Exploring a nanobody's interface with an ArsR-type protein

A glutamate on a loop just ahead of a helix lies where the starting nanobody's CDR1 and CDR3 loops meet their target, an HTH arsR-type domain-containing protein from unclassified Chloroflexota. Every structure and binding outcome here is computed, not measured.

Target sequence: MNGYRWLAKRMKALGHPVRLEIVEVLATEGESCVCHLEARLGLRQANISQHLSRLREAGLVTDRREGLNVYYSLADEHVPSLLAEGRRGMPRGMAPARRRTKGACPCPRCAHEARKARVTPLRIASQDGMH

Starting nanobody: QVQLQESGGGLVQPGGSLTLSCAASGYPFGYYATGWFRQAPGKENEGVAAITADGGRTTYADSVKGRFTISRDNAKDTVYLRMNSLKPEDTAIYYCASLFVGFWGGMKPKYWGQGTQVTVSS

Modelled complex:
Amino acid sequence: MNGYRWLAKRMKALGHPVRLEIVEVLATEGESCVCHLEARLGLRQANISQHLSRLREAGLVTDRREGLNVYYSLADEHVPSLLAEGRRGMPRGMAPARRRTKGACPCPRCAHEARKARVTPLRIASQDGMH
Amino acid sequence: QVQLQESGGGLVQPGGSLTLSCAASGYPFGYYATGWFRQAPGKENEGVAAITADGGRTTYADSVKGRFTISRDNAKDTVYLRMNSLKPEDTAIYYCASLFVGFWGGMKPKYWGQGTQVTVSS
Repeated sequence: MNGYRWLAKRMKALGHPVRLEIVEVLATEGESCVCHLEARLGLRQANISQHLSRLREAGLVTDRREGLNVYYSLADEHVPSLLAEGRRGMPRGMAPARRRTKGACPCPRCAHEARKARVTPLRIASQDGMH
Repeated sequence: QVQLQESGGGLVQPGGSLTLSCAASGYPFGYYATGWFRQAPGKENEGVAAITADGGRTTYADSVKGRFTISRDNAKDTVYLRMNSLKPEDTAIYYCASLFVGFWGGMKPKYWGQGTQVTVSS
């Protein structure tokens, strides 16, 4: 796969309002189960699952199992910046892309997040190129 | 250019309180989680607290749970760490970092601040 085919595959996957909403929820709220996404977007599970499948095929999201639950997260650390850049072009006064939905979902994501492994820090500030 | 600038460190007595601030610029702060890490003399860096980009979820190391509170103000591109009931073992250089909350449920630091010293001593 050449670089343009790789990029086009990812851009096609993001080229849908629902998939943009999904990636924004994953970026801003973190790892989420399907029921959380259903609560946020107000769409049926089958619809959400189809969109997640397309995002996963494009390498934009990944999933993991913990007990009976499946959790989705962004697989590409650059997607949040891509969304931010895309929003910079929005006409003044245009409503945010994200739907207003009720927040709460009884998913166990908080319990699964409590045990995140500590990481060795990356020292990007040790020699600032701005000197 | 990406910058994370910590402030609010200092010397404090055991049982005291401090609030650290982390001012972010040069990246879309509201799309990334942020965490506080610390490195005590002779020890490895450890995660202290983290908060999602929207502020809706937080996590804490067991050693600081109930004493420290992470919060953020996306209008000011700033993250805070309120530290209460400080102990000598909290003495460390504290760093904020922007985080990518990625696969395997882990938090991956992307950009780091320069650090601020917190010293808890009688």

Numbering is sequential along each chain, with no antibody scheme. That glutamate is target E77, which forms a salt bridge with binder K108. The starting nanobody is our first lead.

In CDR2, binder D54 shares a backbone hydrogen bond with target T28 and rests against the like-charged E29. In CDR3, the backbone of G102 bonds to target S73. If we swap in D54L and G102R, is the binder predicted to hold on any differently? Not really, so the current lead stays. The pose shifts, L54 keeps the backbone bond, and R102 only grazes target S73, L74 and A75. Relief from repulsion may offset the lost S73 bond.

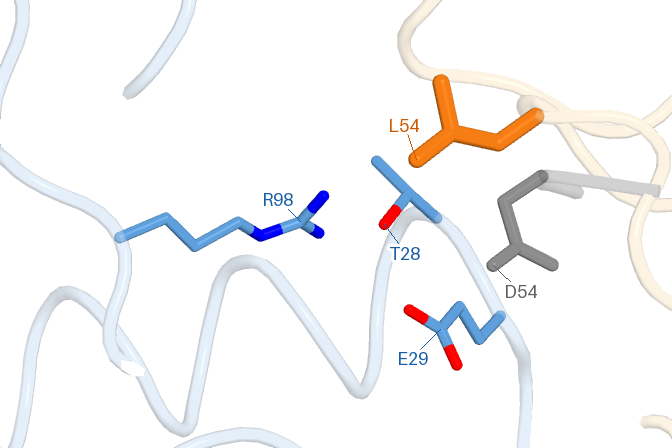
D54L near target T28, E29 and R98, with the old side chain gray, the new one orange and target residues blue. Here and below, any dashes link polar atoms that lie close in one sampled model; some don't hold up in repeat predictions, and the text doesn't count them.

In CDR3, F103 brushes target S73, while G105 skims target E31, R64 and E113. Is predicted binding impaired by F103N with G105N? Not at all; it is enhanced, and this design becomes the current lead. In a shifted pose, N103 settles against target T62 and N105 lightly meets target R123. Small polar side chains may suit these polar surroundings, though neither mutation can take the credit alone.

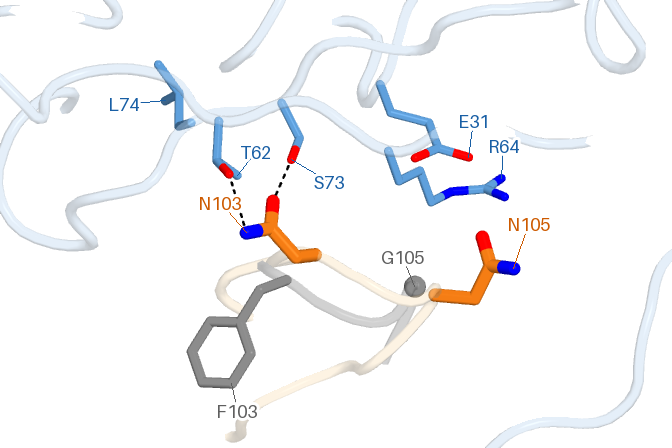
F103N and G105N near target E31, T62, R64 and S73, with the old binder laid onto the new pose.

Further along CDR3, K110 makes glancing contact with target E77. Is the K110R design expected to bind less or more avidly than the current lead? More avidly, and the mutation is carried forward. R110 keeps the positive charge near target E77 and also reaches S81, but such faint contacts do not explain the gain.

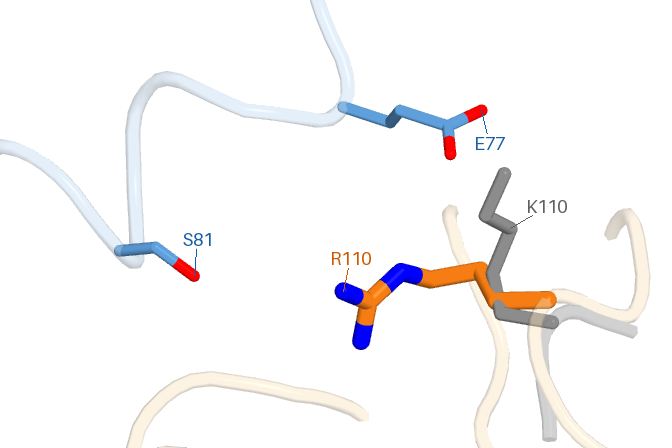
K110R beside target E77 and S81.

In CDR1, P28 lies against target S81 and A84. Binder Y31 hydrogen-bonds to target E24 and R87 and nestles against P80, L83 and A84. Would P28Y with Y31G be worth keeping? No, predicted binding declines steeply. The binder can no longer be placed reliably. Stripping away the tyrosine's ring and hydroxyl is a plausible cause, but replacing the rigid proline could also matter.

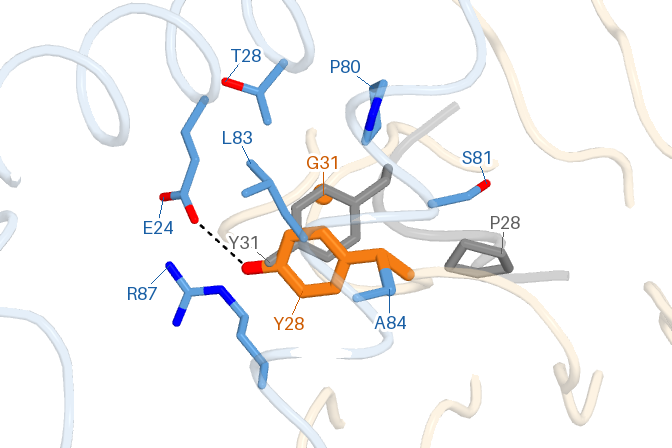
P28Y and Y31G among target E24, P80, S81, A84 and R87.

Binder F100, in CDR3, lies along target L74 through E77, while binder Y31 bridges target E24 and R87. Does a design with Y31R and F100V outperform the current lead in modelled binding? No, it underperforms badly. There is no dependable pose from which to read contacts. Both mutations remove an aromatic ring, which probably costs packing.

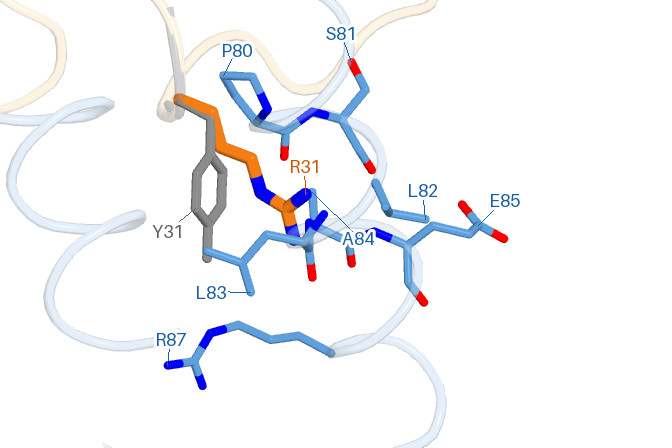
Y31R near target P80, L83, A84 and R87, with the variant laid onto the earlier design's pose.

In the current lead, binder N103 only skims target T62, R64 and S73, and its neighbor W104 grazes target R64. If we swap in N103R and W104R, does the predicted hold change? Yes, the binder holds on better, and both mutations join the current lead. As the pose shifts, R103 presses against target T62 and R64 and bonds through its backbone to S73. The backbone of R104 bonds to target E31, and binder N105 bonds to that glutamate's backbone. These bonds may outweigh the cost of placing positive charge beside target R64.

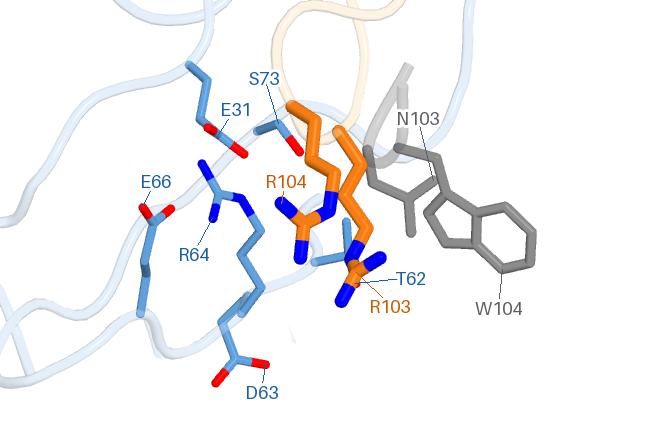
N103R and W104R near target E31, T62, R64 and S73, with the old binder laid onto the new pose.

Binder F100 now rests on target L74, D76 and E77. Is computed binding impaired by F100I? Yes, severely. I100 keeps only the contact with target E77, whose salt bridge passes from binder K108 to R110. Isoleucine is also hydrophobic, so this lone mutation suggests that the shape and reach of the flat ring matter.

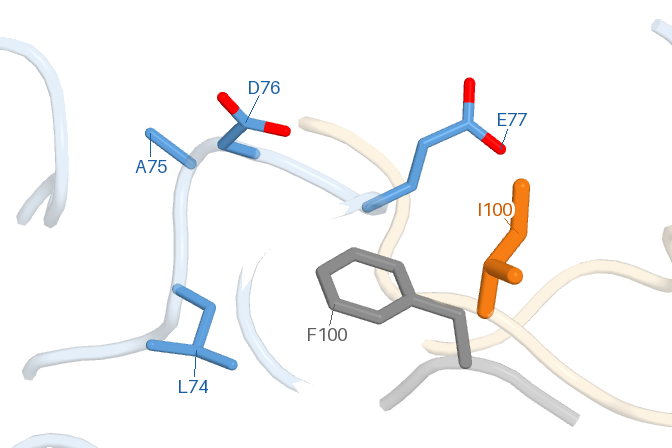
F100I beside target L74, A75, D76 and E77.

Binder R103 engages target T62, R64 and S73, and binder N105 bonds to the backbone of target E31. With R103F and N105I, should we expect less or more avid binding? Less avid, so the current lead stands. Both new side chains make only faint contact, and binder R104 loses its hold on target E31 and R64. Hydrophobic replacements seem to unsettle this polar network.

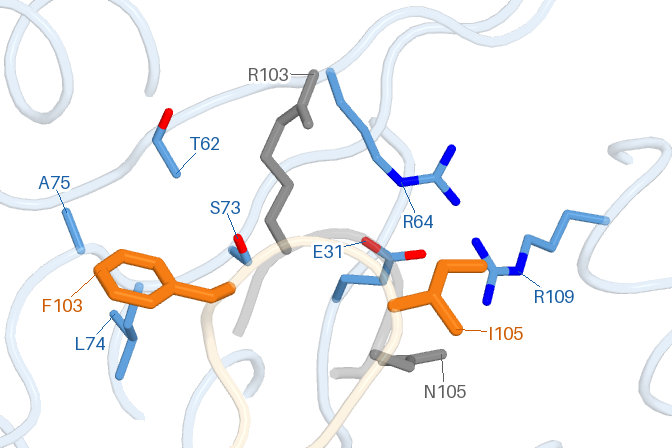
R103F and N105I near target E31, T62, R64 and S73.

In CDR2, R57 brushes target E29 and E31, while binder F100 covers target L74, D76 and E77. Would R57G with F100N be worth adopting? No, predicted binding falls sharply. The pose moves, G57 has no stable contact, and N100 engages only target E77, gaining a hydrogen bond there. That bond appears a poor substitute for the ring, although R57G may share the blame.

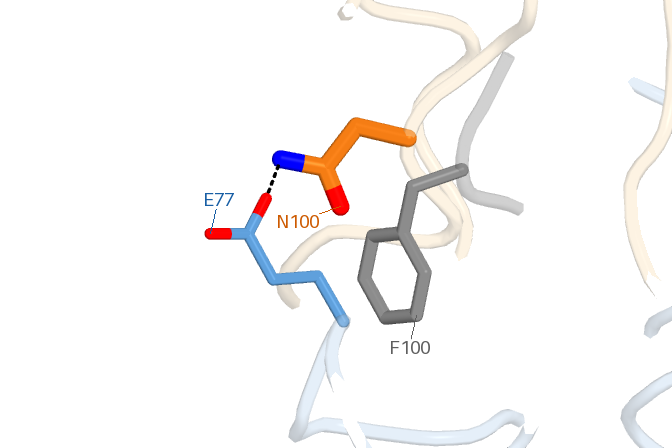
F100N beside target E77, with the old binder laid onto the new pose.

Binder G56, in CDR2, has no lasting contact with the target, and binder G102 lightly meets target E31, S73 and L74. Does a design with G56K and G102L outperform the current lead? No, it is predicted to underperform. K56 finds no partner, L102 only grazes target S73, and binder R103 loses its backbone bond to that serine. Leucine may disturb this turn, although arginine here, paired with D54L, was tolerated in the starting loop.

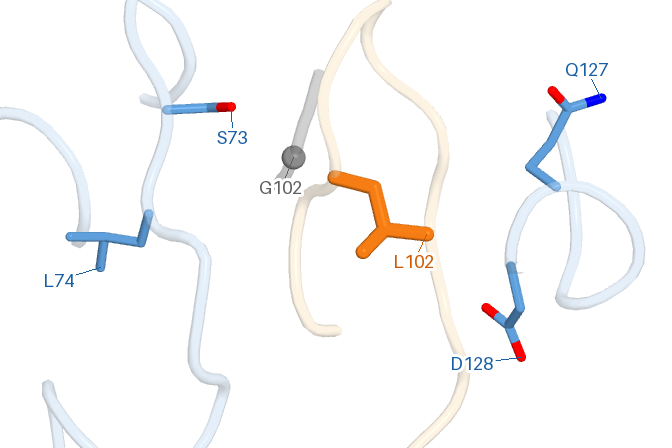
G102L near target S73, L74, Q127 and D128.

Return to binder R103 and N105, which hydrogen-bond to target S73 and E31 respectively. If we swap in R103F and N105E, does the modelled binder hold on any differently? Yes, its hold weakens. Neither new residue keeps a stable contact, and binder R104 loses its bond to target E31. The added glutamate may be repelled by E31, but R103F, common to this design and the earlier N105I one, could account for both losses.

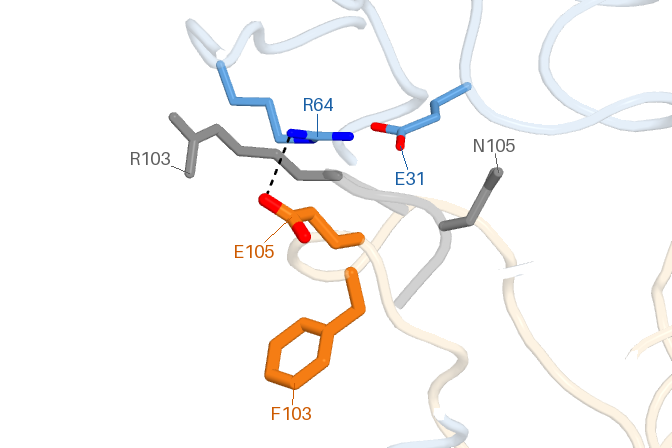
R103F and N105E near target E31 and R64, with the old binder laid onto the new pose.

In CDR1, Y32 lies against target P80 and S81, hydrogen-bonding to the serine's side chain and to the backbones of E77 and S81. Binder G56 has no steady partner. Is predicted binding impaired by Y32V with G56M? Yes, greatly. V32 scarcely reaches target P80, M56 stays unengaged, and binder F100 and R103 lose contacts as the pose shifts. Losing the tyrosine's bonds is the likelier cause, though the design does not isolate it.

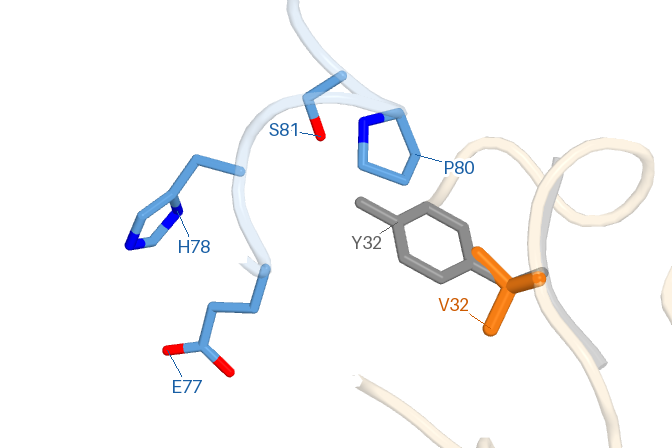
Y32V beside target E77, H78, P80 and S81.

Binder Y31 lies on the target's helices, bonded to E24 and R87, while binder R57 skims target E29 and E31. Is a design with Y31W and R57V expected to bind less or more avidly? About equally, so neither mutation is kept. In a shifted pose, W31 loses the hydrogen bonds but fits against target E24, P80, L83, A84 and R87, and V57 brushes target L122. A broader ring may make up for the missing bonds.

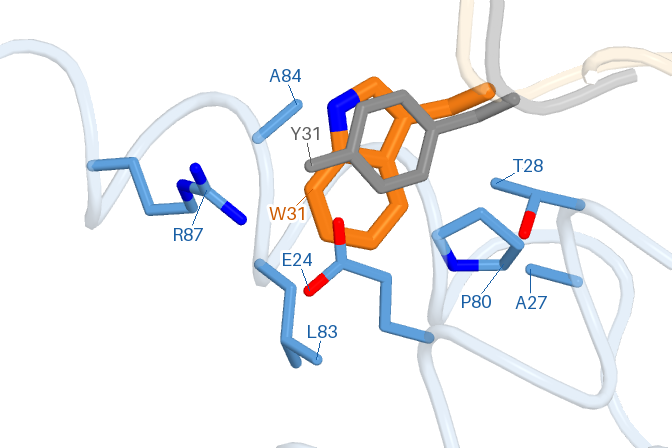
Y31W among target E24, P80, L83, A84 and R87.

Consider binder F100 again, with its ring against target L74, D76 and E77. Would F100G be worth keeping? No, computed binding declines. G100 hardly reaches target E77, the pose shifts, and binder R103 and R104 lose their backbone bonds to target S73 and E31. The ring probably helps seat CDR3. The contacts do not explain why glycine costs less than isoleucine.

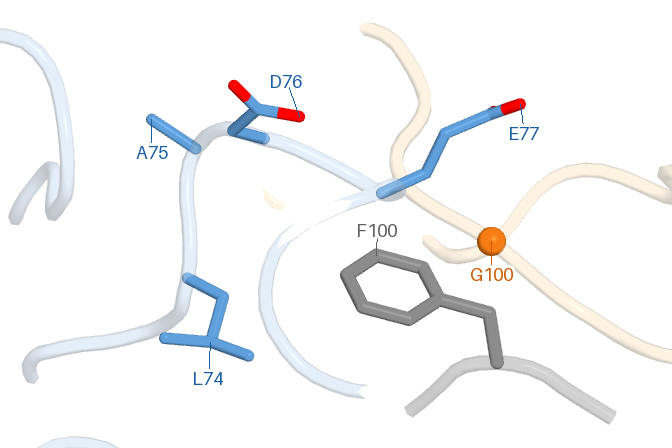
F100G beside target L74, A75, D76 and E77.

Binder D54 still bonds backbone to backbone with target T28 and sits against the acidic E29. Does the D54W design outperform the current lead in predicted binding? No, they perform alike, and D54 stays. W54 keeps the backbone bond and adds packing against target R100 and K102, to no evident benefit. As with leucine, the backbone seems to matter more here than the side chain.

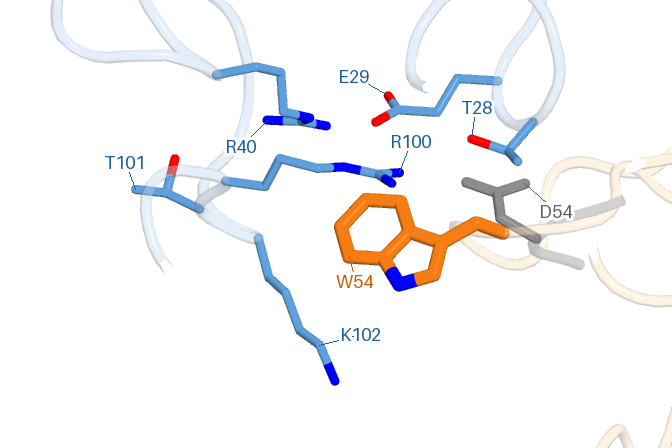
D54W near target T28, E29, R100 and K102.

The best design overall carries F103R, W104R, G105N and K110R. It has a confidently modelled interface and is predicted to bind far better than the starting nanobody.

Final sequence: QVQLQESGGGLVQPGGSLTLSCAASGYPFGYYATGWFRQAPGKENEGVAAITADGGRTTYADSVKGRFTISRDNAKDTVYLRMNSLKPEDTAIYYCASLFVGRRNGMKPRYWGQGTQVTVSS

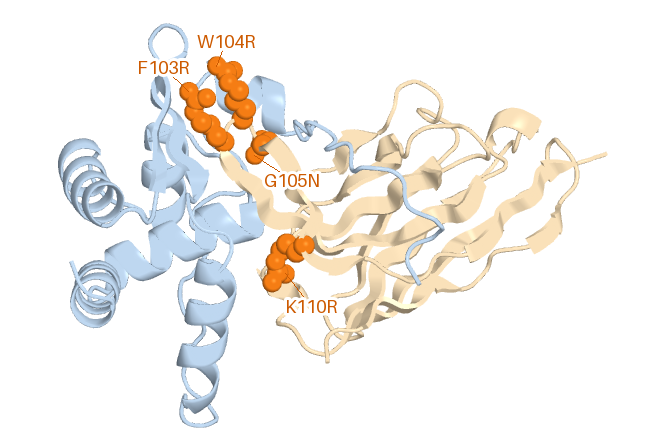
The whole final complex, with the target pale blue, the binder pale orange and side chains that differ from the start as orange spheres.

So what does this target want? The predictions favor aromatic residues at binder positions 31, 32 and 100. Tyrosine or tryptophan at 31 covers the target helices around E24 and P80, tyrosine at 32 bonds to target E77 and S81, and phenylalanine at 100 lies along target L74, D76 and E77. Every design that gives up one of these rings fares worse.

In CDR3, the predictions favor the polar run R103, R104 and N105, supported as a group, which hydrogen-bonds to target S73 and E31. Near target E77 they prefer arginine to lysine at binder position 110, alongside the salt bridge from binder K108. Binder position 54 accepts varied side chains, all keeping the backbone bond to target T28. The predictions count against pairing phenylalanine at binder position 103 with isoleucine or glutamate at 105 and, less certainly, against leucine at 102.